Researcher: The target is a cystatin domain-containing protein from Cucumis: MSIEEIHHRLKPIIDINDPHVQIIGKLAVEDHDSHNPGEKLKFVRVVNGLKSDKYIGPGFTEVILYHLVLEAKTNEEINWTYATKLEKVYSGCLIRHVFLSFEPVLPYNKP
The starting nanobody is: EVQLVESGGGLVQPGRSLTLSCAASGFTVSKYNVGWYRQAPGKQRELVAAIPDDYIAYADSVKGRFTISRDNAKNSIYLQMNSLRPEDTALYYCAKFDDAATDLRDVSFVEYWGQGTQVTVSS

In silico complex, binder last:
């Protein structure tokens, strides 16, 4: 957890089906896959989440922090739930995503 | 079908103001990335202002003079242009752009364009 995460109030995302929310969830799965080649996931949907108000980050960037809960399918076509944290970072006309964490949500066990 | 219809262009003297409007249909302006771009004669299309998500960005050349806004009730996007200069002369386009855009100045991210409305700033 970044120091910025500690200092920012998170509020529920009211419209979880908002395309802006769904795309960042999909990007989080893609980032996870790029760092975990033996664990490919197929993004299904963001199921709920929290986001911050816009705040000033390093280098005078503007940042929104997201904590998302999403579903994705494993190689075995089984839906699992994951928690992911990421920042959407605006710098002038540039937009980038900083992926902070991607973890399965308990219970993780399969029969 | 996505449609974007600009209006409000015209001929104005330097230093004056003008408001452009863009009526959107086929999508909800509050849920997608929208912006204004312009193209001067002999030049490429360039960013003027955009609203990606809850963030508003302006090209350096218009910052402090132009204001982009949305009216969700009318499903419309506006561009308030103050202190107009001859170099603001251009065809102004309303645009809906890709949710995954990483550089608002890169027009390849634009999914849909309007027909454009002409703004001419001249003495």
């Amino acid at each position: 957890m970044s120091i910025e995460e500690i200092h920012h109030r998170l509020k529920p995302i009211i419209d979880i089906n908002d395309p802006h929310v769904q795309i960042i969830g999909k990007l989080a799965v893609e980032d996870h896959d790029s760092h975990n080649p033996g664990e490919k996931l197929k993004f299904v949907r963001v199921v709920n989440g929290l986001k911050s108000d816009k705040y000033i980050g390093p280098g005078f960037t503007e940042v929104i922090l997201y904590h998302l809960v999403l579903e994705a399918k494993t190689n075995e076509e089984i839906n699992w739930t994951y928690a992911t944290k990421l920042e959407k970072v605006y710098s002038g006309c540039l937009i980038r995503h900083v992926f902070l964490s991607f973890e399965p949500v308990l219970p993780y066990n399969k029969p | 079908e996505v449609q974007l219809v600009e209006s409000g262009g015209g001929l104005v003297q330097p230093g004056r103001s003008l408001t452009l409007s863009c009526a959107a249909s086929g999508f909800t302006v509050s849920k997608y990335n929208v912006g204004w771009y312009r193209q001067a004669p002999g030049k490429q299309r360039e960013l003027v202002a955009a609203i990606p998500d809850d963030y508003i960005a302006y090209a350096d050349s218009v910052k402090g003079r132009f204001t982009i806004s949305r009216d969700n009730a009318k499903n419309s996007i506006y561009l308030q242009m103050n202190s107009l200069r001859p170099e603001d002369t251009a065809l102004y386009y309303c645009a809906k752009f890709d949710d995954a855009a990483t550089d608002l100045r890169d027009v390849s991210f634009v999914e849909y364009w309007g027909q454009g409305t002409q703004v001419t700033v001249s003495s």

Modeller: All structures and outcomes here are computed predictions about the interface, not measurements.

Researcher: Numbering sequentially along each chain, the first step is R105D in the binder's CDR3, where Arg105 rests against target Cys93. What happens?

Modeller: Computed binding goes up, and this becomes the parent sequence. Asp105 only grazes Cys93, while binder Ala100 gains contact with target Ile23. That may help, but the contacts at 105 don't explain the gain.

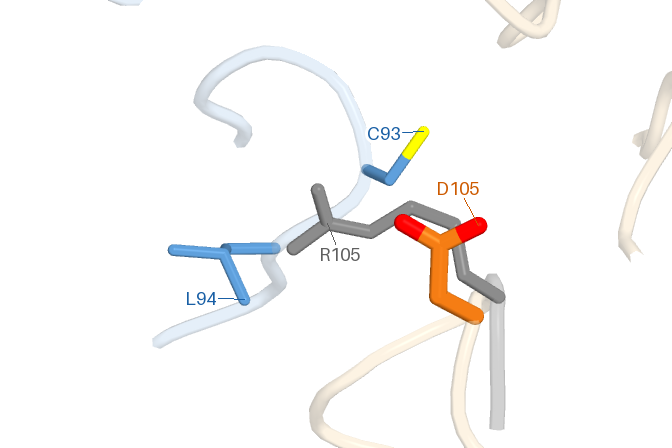
R105D near target Cys93 and Leu94, with the old side chain gray, the new one orange and target residues blue. The close-ups each come from a single predicted structure, whose polar contacts are dashed; the text follows the consensus of the predictions, so the two can differ.

Researcher: What about K31N in CDR1? Lys31 forms a salt bridge with target Asp15, touches Pro19 and makes a backbone hydrogen bond to His20.

Modeller: Predicted affinity decreases sharply, so Lys31 stays. Asn31 keeps only the backbone bond, and binder Asp53 loses a hydrogen bond to target His20. A long, positive side chain is probably needed to reach Asp15.

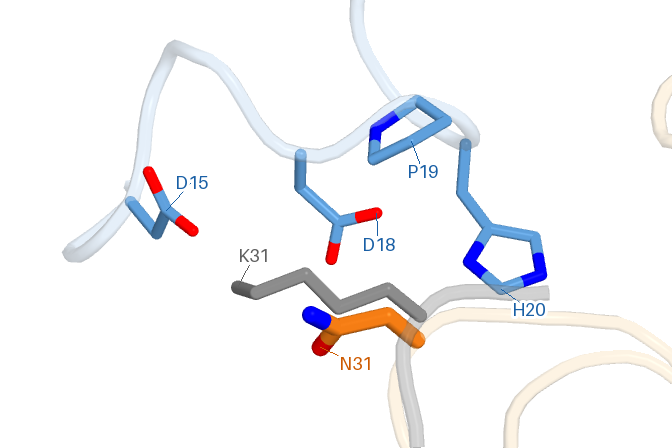
K31N near target Asp15, Asp18, Pro19 and His20.

Researcher: Its neighbor Tyr32 lies against target Pro19. How does Y32T fare?

Modeller: Computed binding is about the same, and the parent sequence stands. Thr32 just brushes target His20, and binder Lys31 loses its backbone bond there. The ring appears dispensable.

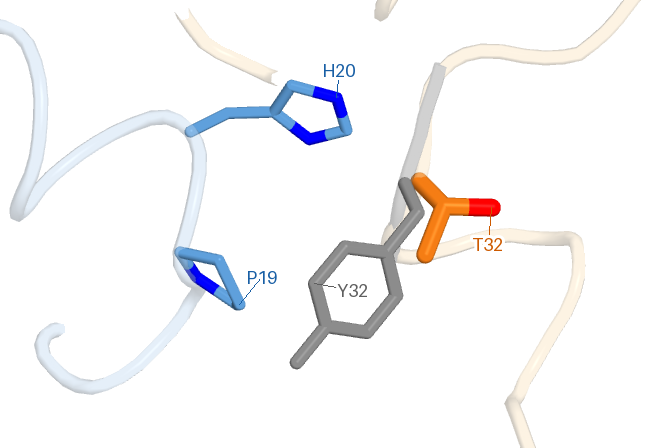
Y32T beside target Pro19 and His20.

Researcher: And S30Y, Y32I and Y55F together? Ser30 skims target His20 and Tyr32 meets Pro19. Tyr55, in CDR2, lies against target Glu62 and Tyr90 and hydrogen-bonds to the Gly92 backbone.

Modeller: The calculation strongly disfavors the set. Tyr30 has no stable contact and Ile32 only faint ones. Phe55 touches target Lys54, Glu62 and Tyr90 but lacks the hydroxyl for Gly92. Other binder residues lose contacts with target Pro19, His20 and Ile23, so the damage may be shared.

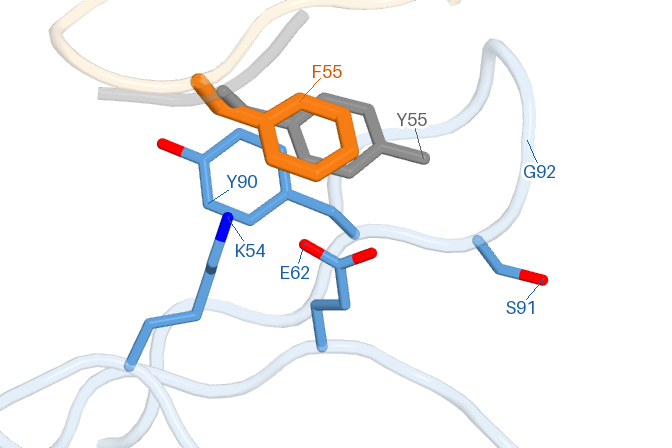
Y55F among target Lys54, Glu62, Tyr90 and Gly92.

Researcher: Suppose Tyr55 changes through Y55T, alongside L104M. In CDR3, Leu104 touches target Cys93 and Ile95 and pairs backbones with Cys93.

Modeller: That is expected to be a much weaker binder. Thr55 hydrogen-bonds to target Lys54 and Glu62 and still meets Tyr90, but loses Gly92. Met104 holds target Cys93 and loses Ile95. The new polar bonds apparently cannot compensate, though neither mutation is isolated.

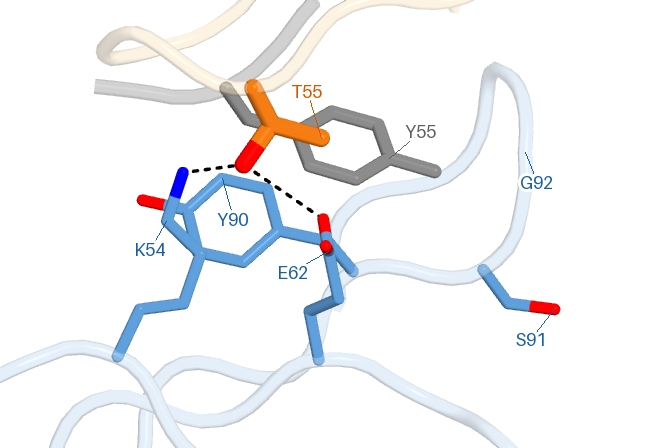
Y55T among target Lys54, Glu62, Tyr90 and Gly92.

Researcher: What of N33R, D103E and D105G? Asn33 in CDR1 hydrogen-bonds to target His20, Asp103 touches target Leu94, and Asp105 grazes Cys93.

Modeller: Computed binding goes down steeply. The nanobody can't be placed reliably, so there are no contacts to interpret. Arginine might crowd His20, but that is conjecture.

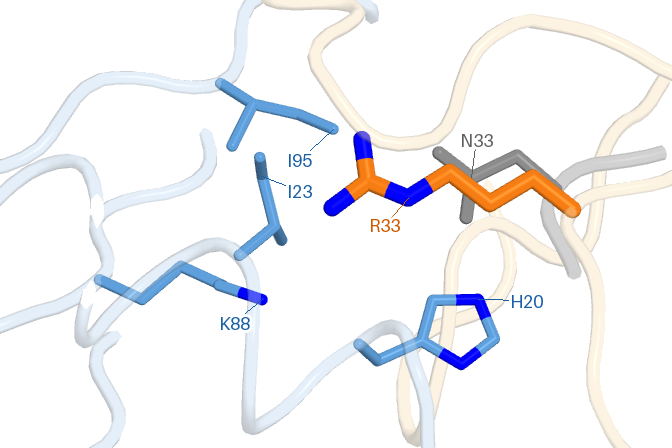
N33R near target His20, Ile23, Lys88 and Ile95.

Researcher: How about D54L, Y55S and T102V? Binder Asp54 has a salt bridge to target Lys51 and a backbone bond to target Lys54. Tyr55 bonds to Gly92, and binder Thr102 pairs backbones with target Ile95.

Modeller: Predicted affinity decreases. Leu54 trades the salt bridge for contact with target Ile64, while Ser55 bonds to Glu62 and touches Tyr90 but loses Gly92. The backbone bonds at 54 and 102 survive, so the lost charge pair or tyrosine is the likelier cause.

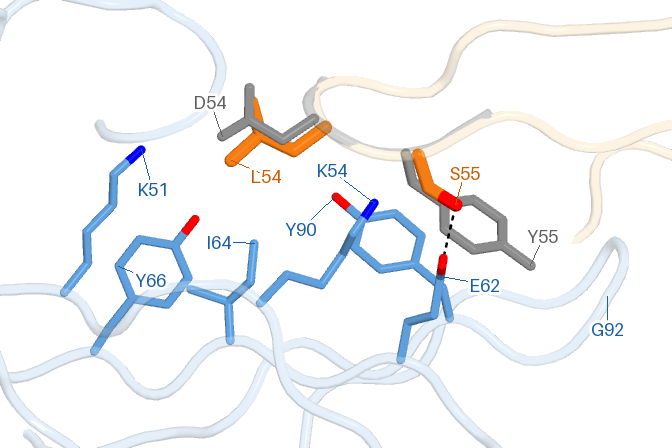
Y55S and D54L near target Lys51, Glu62, Ile64 and Tyr90.

Researcher: And Y32R with P52S? Tyr32 touches target Pro19, while Pro52 in CDR2 touches target Ile95 and makes a backbone bond to Tyr90.

Modeller: The calculation shows no clear preference, so neither is kept. Arg32 still meets Pro19, while Ser52 makes only glancing contacts. Binder Asp53 loses its links to target His20 and Lys88, perhaps offset by binder Ala57 reaching Cys93.

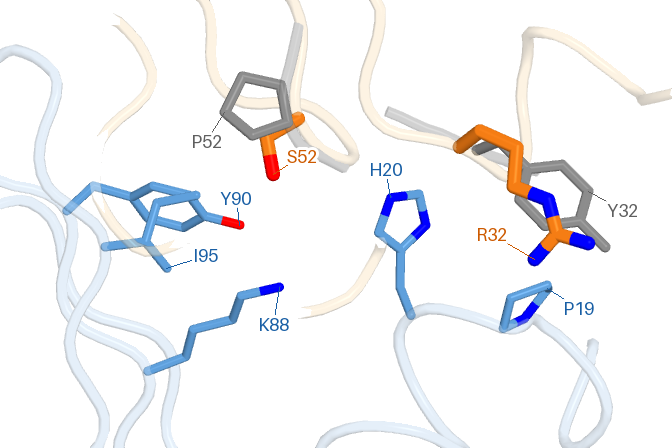
P52S and Y32R near target Pro19, His20, Tyr90 and Ile95.

Researcher: What do N33L, D54K and D103L do? The old residues engage target His20, Lys51 and Leu94, respectively.

Modeller: They are heavily disfavored by the calculation, and no dependable binding arrangement emerges. A lysine at binder position 54 could repel target Lys51, and leucine cannot replace Asn33's side-chain hydrogen bonding, but no contacts confirm either idea.

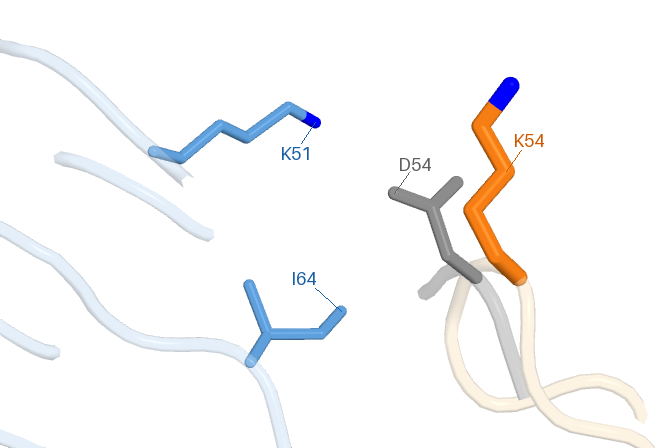
D54K beside target Lys51 and Ile64.

Researcher: Consider P52V, D99E and D105R. Pro52 meets target Tyr90 and Ile95, Asp99 in CDR3 touches target Ile23, and Asp105 grazes Cys93.

Modeller: Predicted affinity increases, and all three enter the parent sequence. Val52 nestles against Tyr90 and Ile95, Glu99 keeps Ile23, and the restored Arg105 meets Cys93, as does binder Ala57. Binder Asp53 loses its salt bridge to target Lys88 and now bonds to His20 through backbone. Better nonpolar packing may be responsible, but no single mutation can take credit.

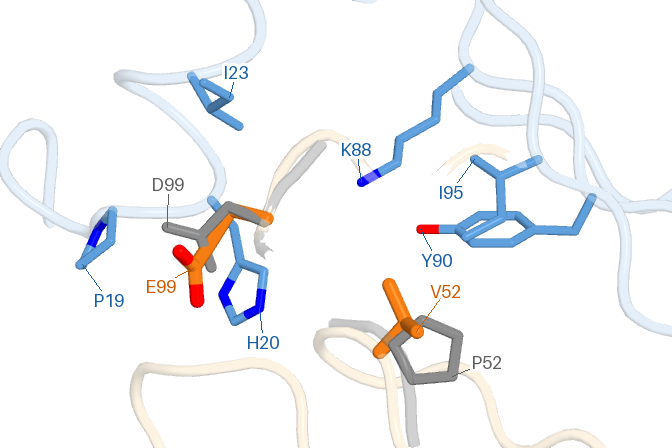
P52V and D99E near target Ile23, Tyr90 and Ile95.

Researcher: What about D103Y and L104F? Asp103 lies against target Leu94, and Leu104 against Cys93 and Ile95.

Modeller: A far weaker binder is expected. Both rings keep those contacts, and Tyr103 adds Cys93, but binder Val52 loses target Tyr90 and binder Ala100 loses target Leu27. The extra bulk may shift the neighboring packing.

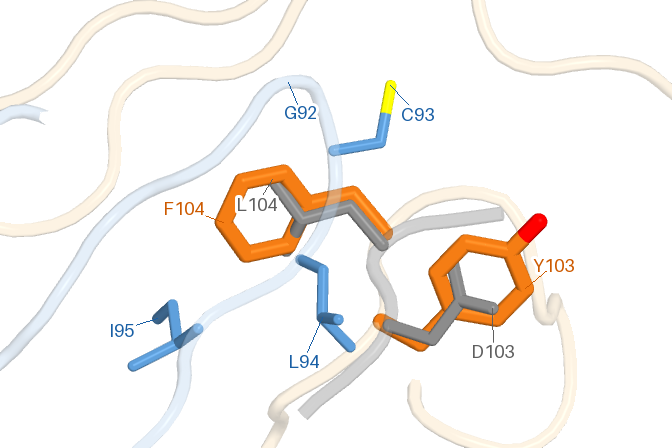
L104F and D103Y beside target Cys93, Leu94 and Ile95.

Researcher: And K31R with E99L? Lys31 now bridges to target Asp15 and Asp18 besides meeting Pro19 and His20, and Glu99 touches Ile23.

Modeller: The calculation favors the pair, and both are carried forward. Arg31 keeps Asp15 and Pro19, gives up Asp18 and His20, and bonds to the backbone of target Asn17. Leu99 spreads across target Pro19, His20 and Ile23, a helical patch that plausibly prefers a nonpolar partner.

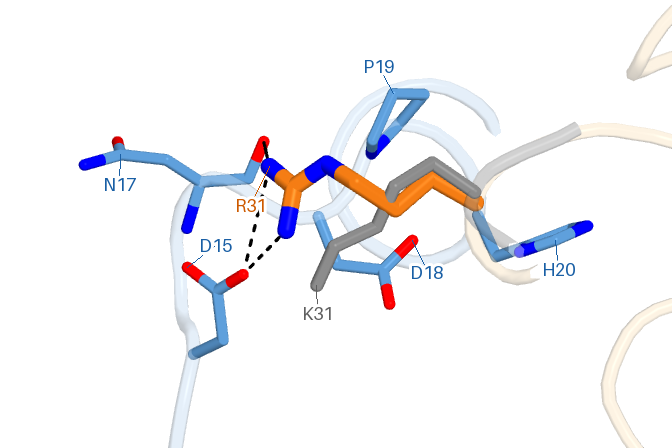
K31R near target Asp15, Asn17, Asp18 and Pro19.

Researcher: Arg105 rests on target Cys93. What does R105Y do?

Modeller: Predicted affinity holds level, and Arg105 stays. Tyr105 makes the same contact, which suggests it doesn't depend on charge.

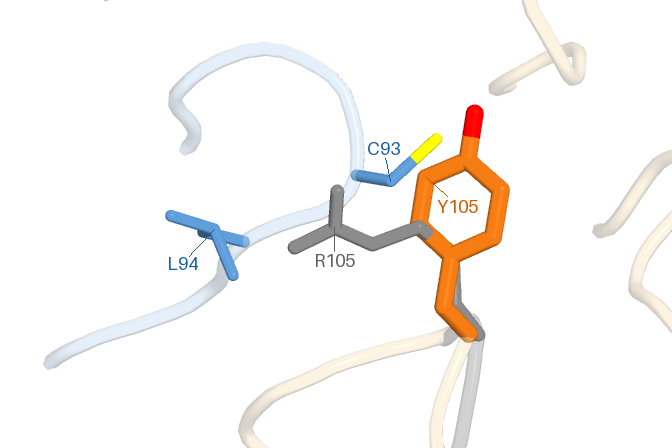
R105Y beside target Cys93 and Leu94.

Researcher: How about L104I, where leucine touches target Cys93 and Ile95?

Modeller: Computed binding hardly moves, so Leu104 remains. Ile104 loses Ile95, and binder framework residue Leu47 loses Cys93. Ile104 retains its own packing and backbone bond with Cys93, which may suffice.

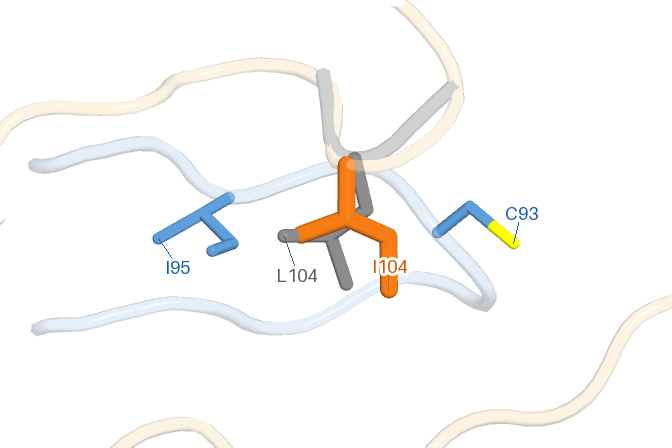
L104I beside target Cys93 and Ile95.

Researcher: And F97I with L104M? That changes the same leucine, plus Phe97 in CDR3, which has no lasting target contact.

Modeller: It is expected to bind about equally well, and isn't kept. Ile97 also stays off the target, and Met104 reproduces leucine's contacts, probably explaining the tie.

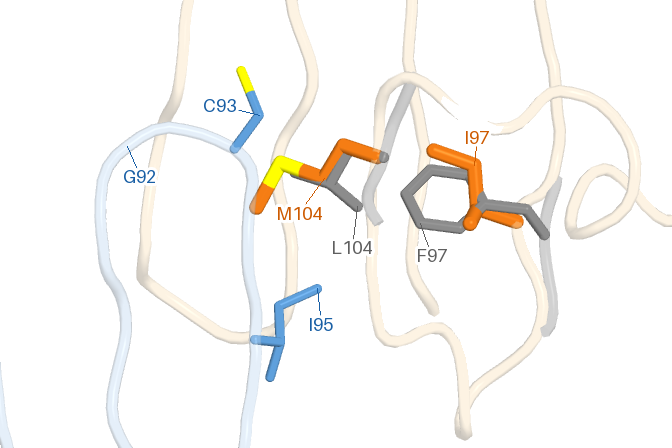
L104M and F97I with target Gly92, Cys93 and Ile95.

Researcher: What if Y55F accompanies R105Y? Tyr55 engages target Glu62, Tyr90 and Gly92, and Arg105 touches Cys93.

Modeller: Computed binding goes down. Both residues keep their packing, but Phe55 cannot bond to Gly92. Since R105Y alone is neutral, the missing hydroxyl is the likely cause.

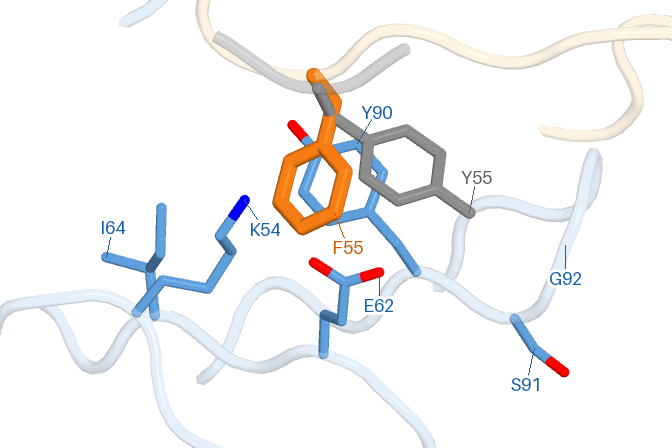
Y55F among target Glu62, Tyr90 and Gly92.

Researcher: How do Y55H, L99M and A101L fare? Tyr55 has those same partners, Leu99 covers the target's helical patch, and Ala101 brushes target Ile95.

Modeller: This step is disfavored by the calculation. His55 bonds to Glu62 and Gly92 and touches Tyr90, Met99 keeps the patch, and Leu101 settles against Ile95. Binder Asp53 escapes the like charge of target Asp18, but binder Leu47 and Val52 lose Cys93 and Ile95, respectively. Keeping the Gly92 bond seems insufficient when nearby packing shifts.

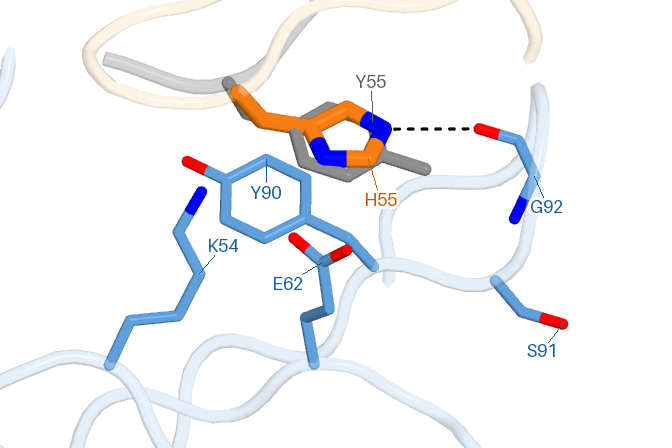
Y55H among target Glu62, Tyr90 and Gly92.

Researcher: And R31K with L104M? Arg31 engages target Asp15, Asn17 and Pro19, and Leu104 meets Cys93 and Ile95.

Modeller: Predicted affinity is essentially unchanged, and the parent sequence stands. Lys31 exchanges Asn17 for target Asp18 and His20, while Met104 matches leucine's contacts. Either positive residue seems to serve, hinting that E99L drives the earlier gain.

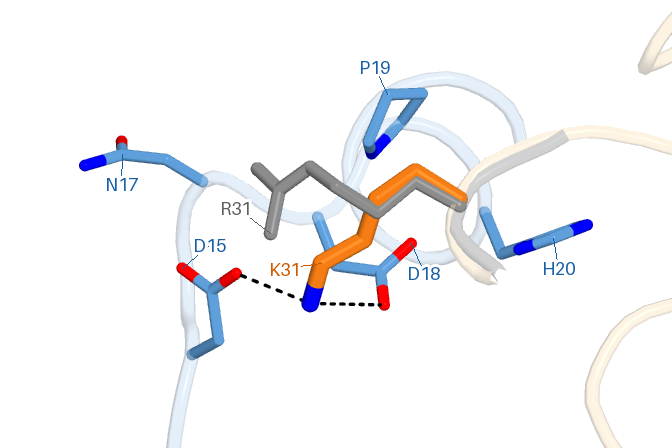
R31K near target Asp15, Asn17, Asp18 and His20.

Researcher: Which design ranks highest overall?

Modeller: The one carrying K31R, P52V and D99L relative to the start. It has a confidently modelled interface and is expected to be a much stronger binder: EVQLVESGGGLVQPGRSLTLSCAASGFTVSRYNVGWYRQAPGKQRELVAAIVDDYIAYADSVKGRFTISRDNAKNSIYLQMNSLRPEDTALYYCAKFDLAATDLRDVSFVEYWGQGTQVTVSS

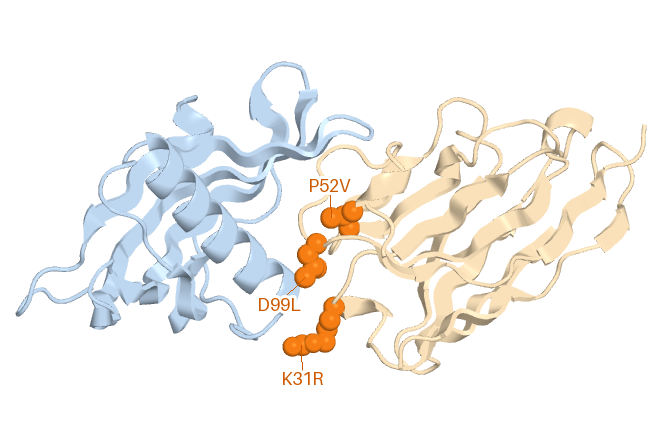
The final complex, with the target pale blue, the binder pale orange and side chains differing from the start as orange spheres.

Researcher: What does this target want from a binder?

Modeller: Around the target helix, the predictions favor arginine or lysine at binder position 31, facing Asp15, and probably leucine at 99, over Pro19, His20 and Ile23. Along the strands, they favor binder Tyr55, with its ring on Glu62 and Tyr90 and its hydroxyl at Gly92. The top design also sets Val52 against target Tyr90 and Ile95, and pairs the backbone of binder residues 102 and 104 with Ile95 and Cys93. Leucine, isoleucine or methionine suits 104, while 32 and 105 tolerate variety.

The predictions argue against removing the charge at 31, replacing Tyr55, or putting rings at both 103 and 104. Binder Asn33, Asp54 and Asp103 also look safer left alone, though that evidence comes only from combined mutations.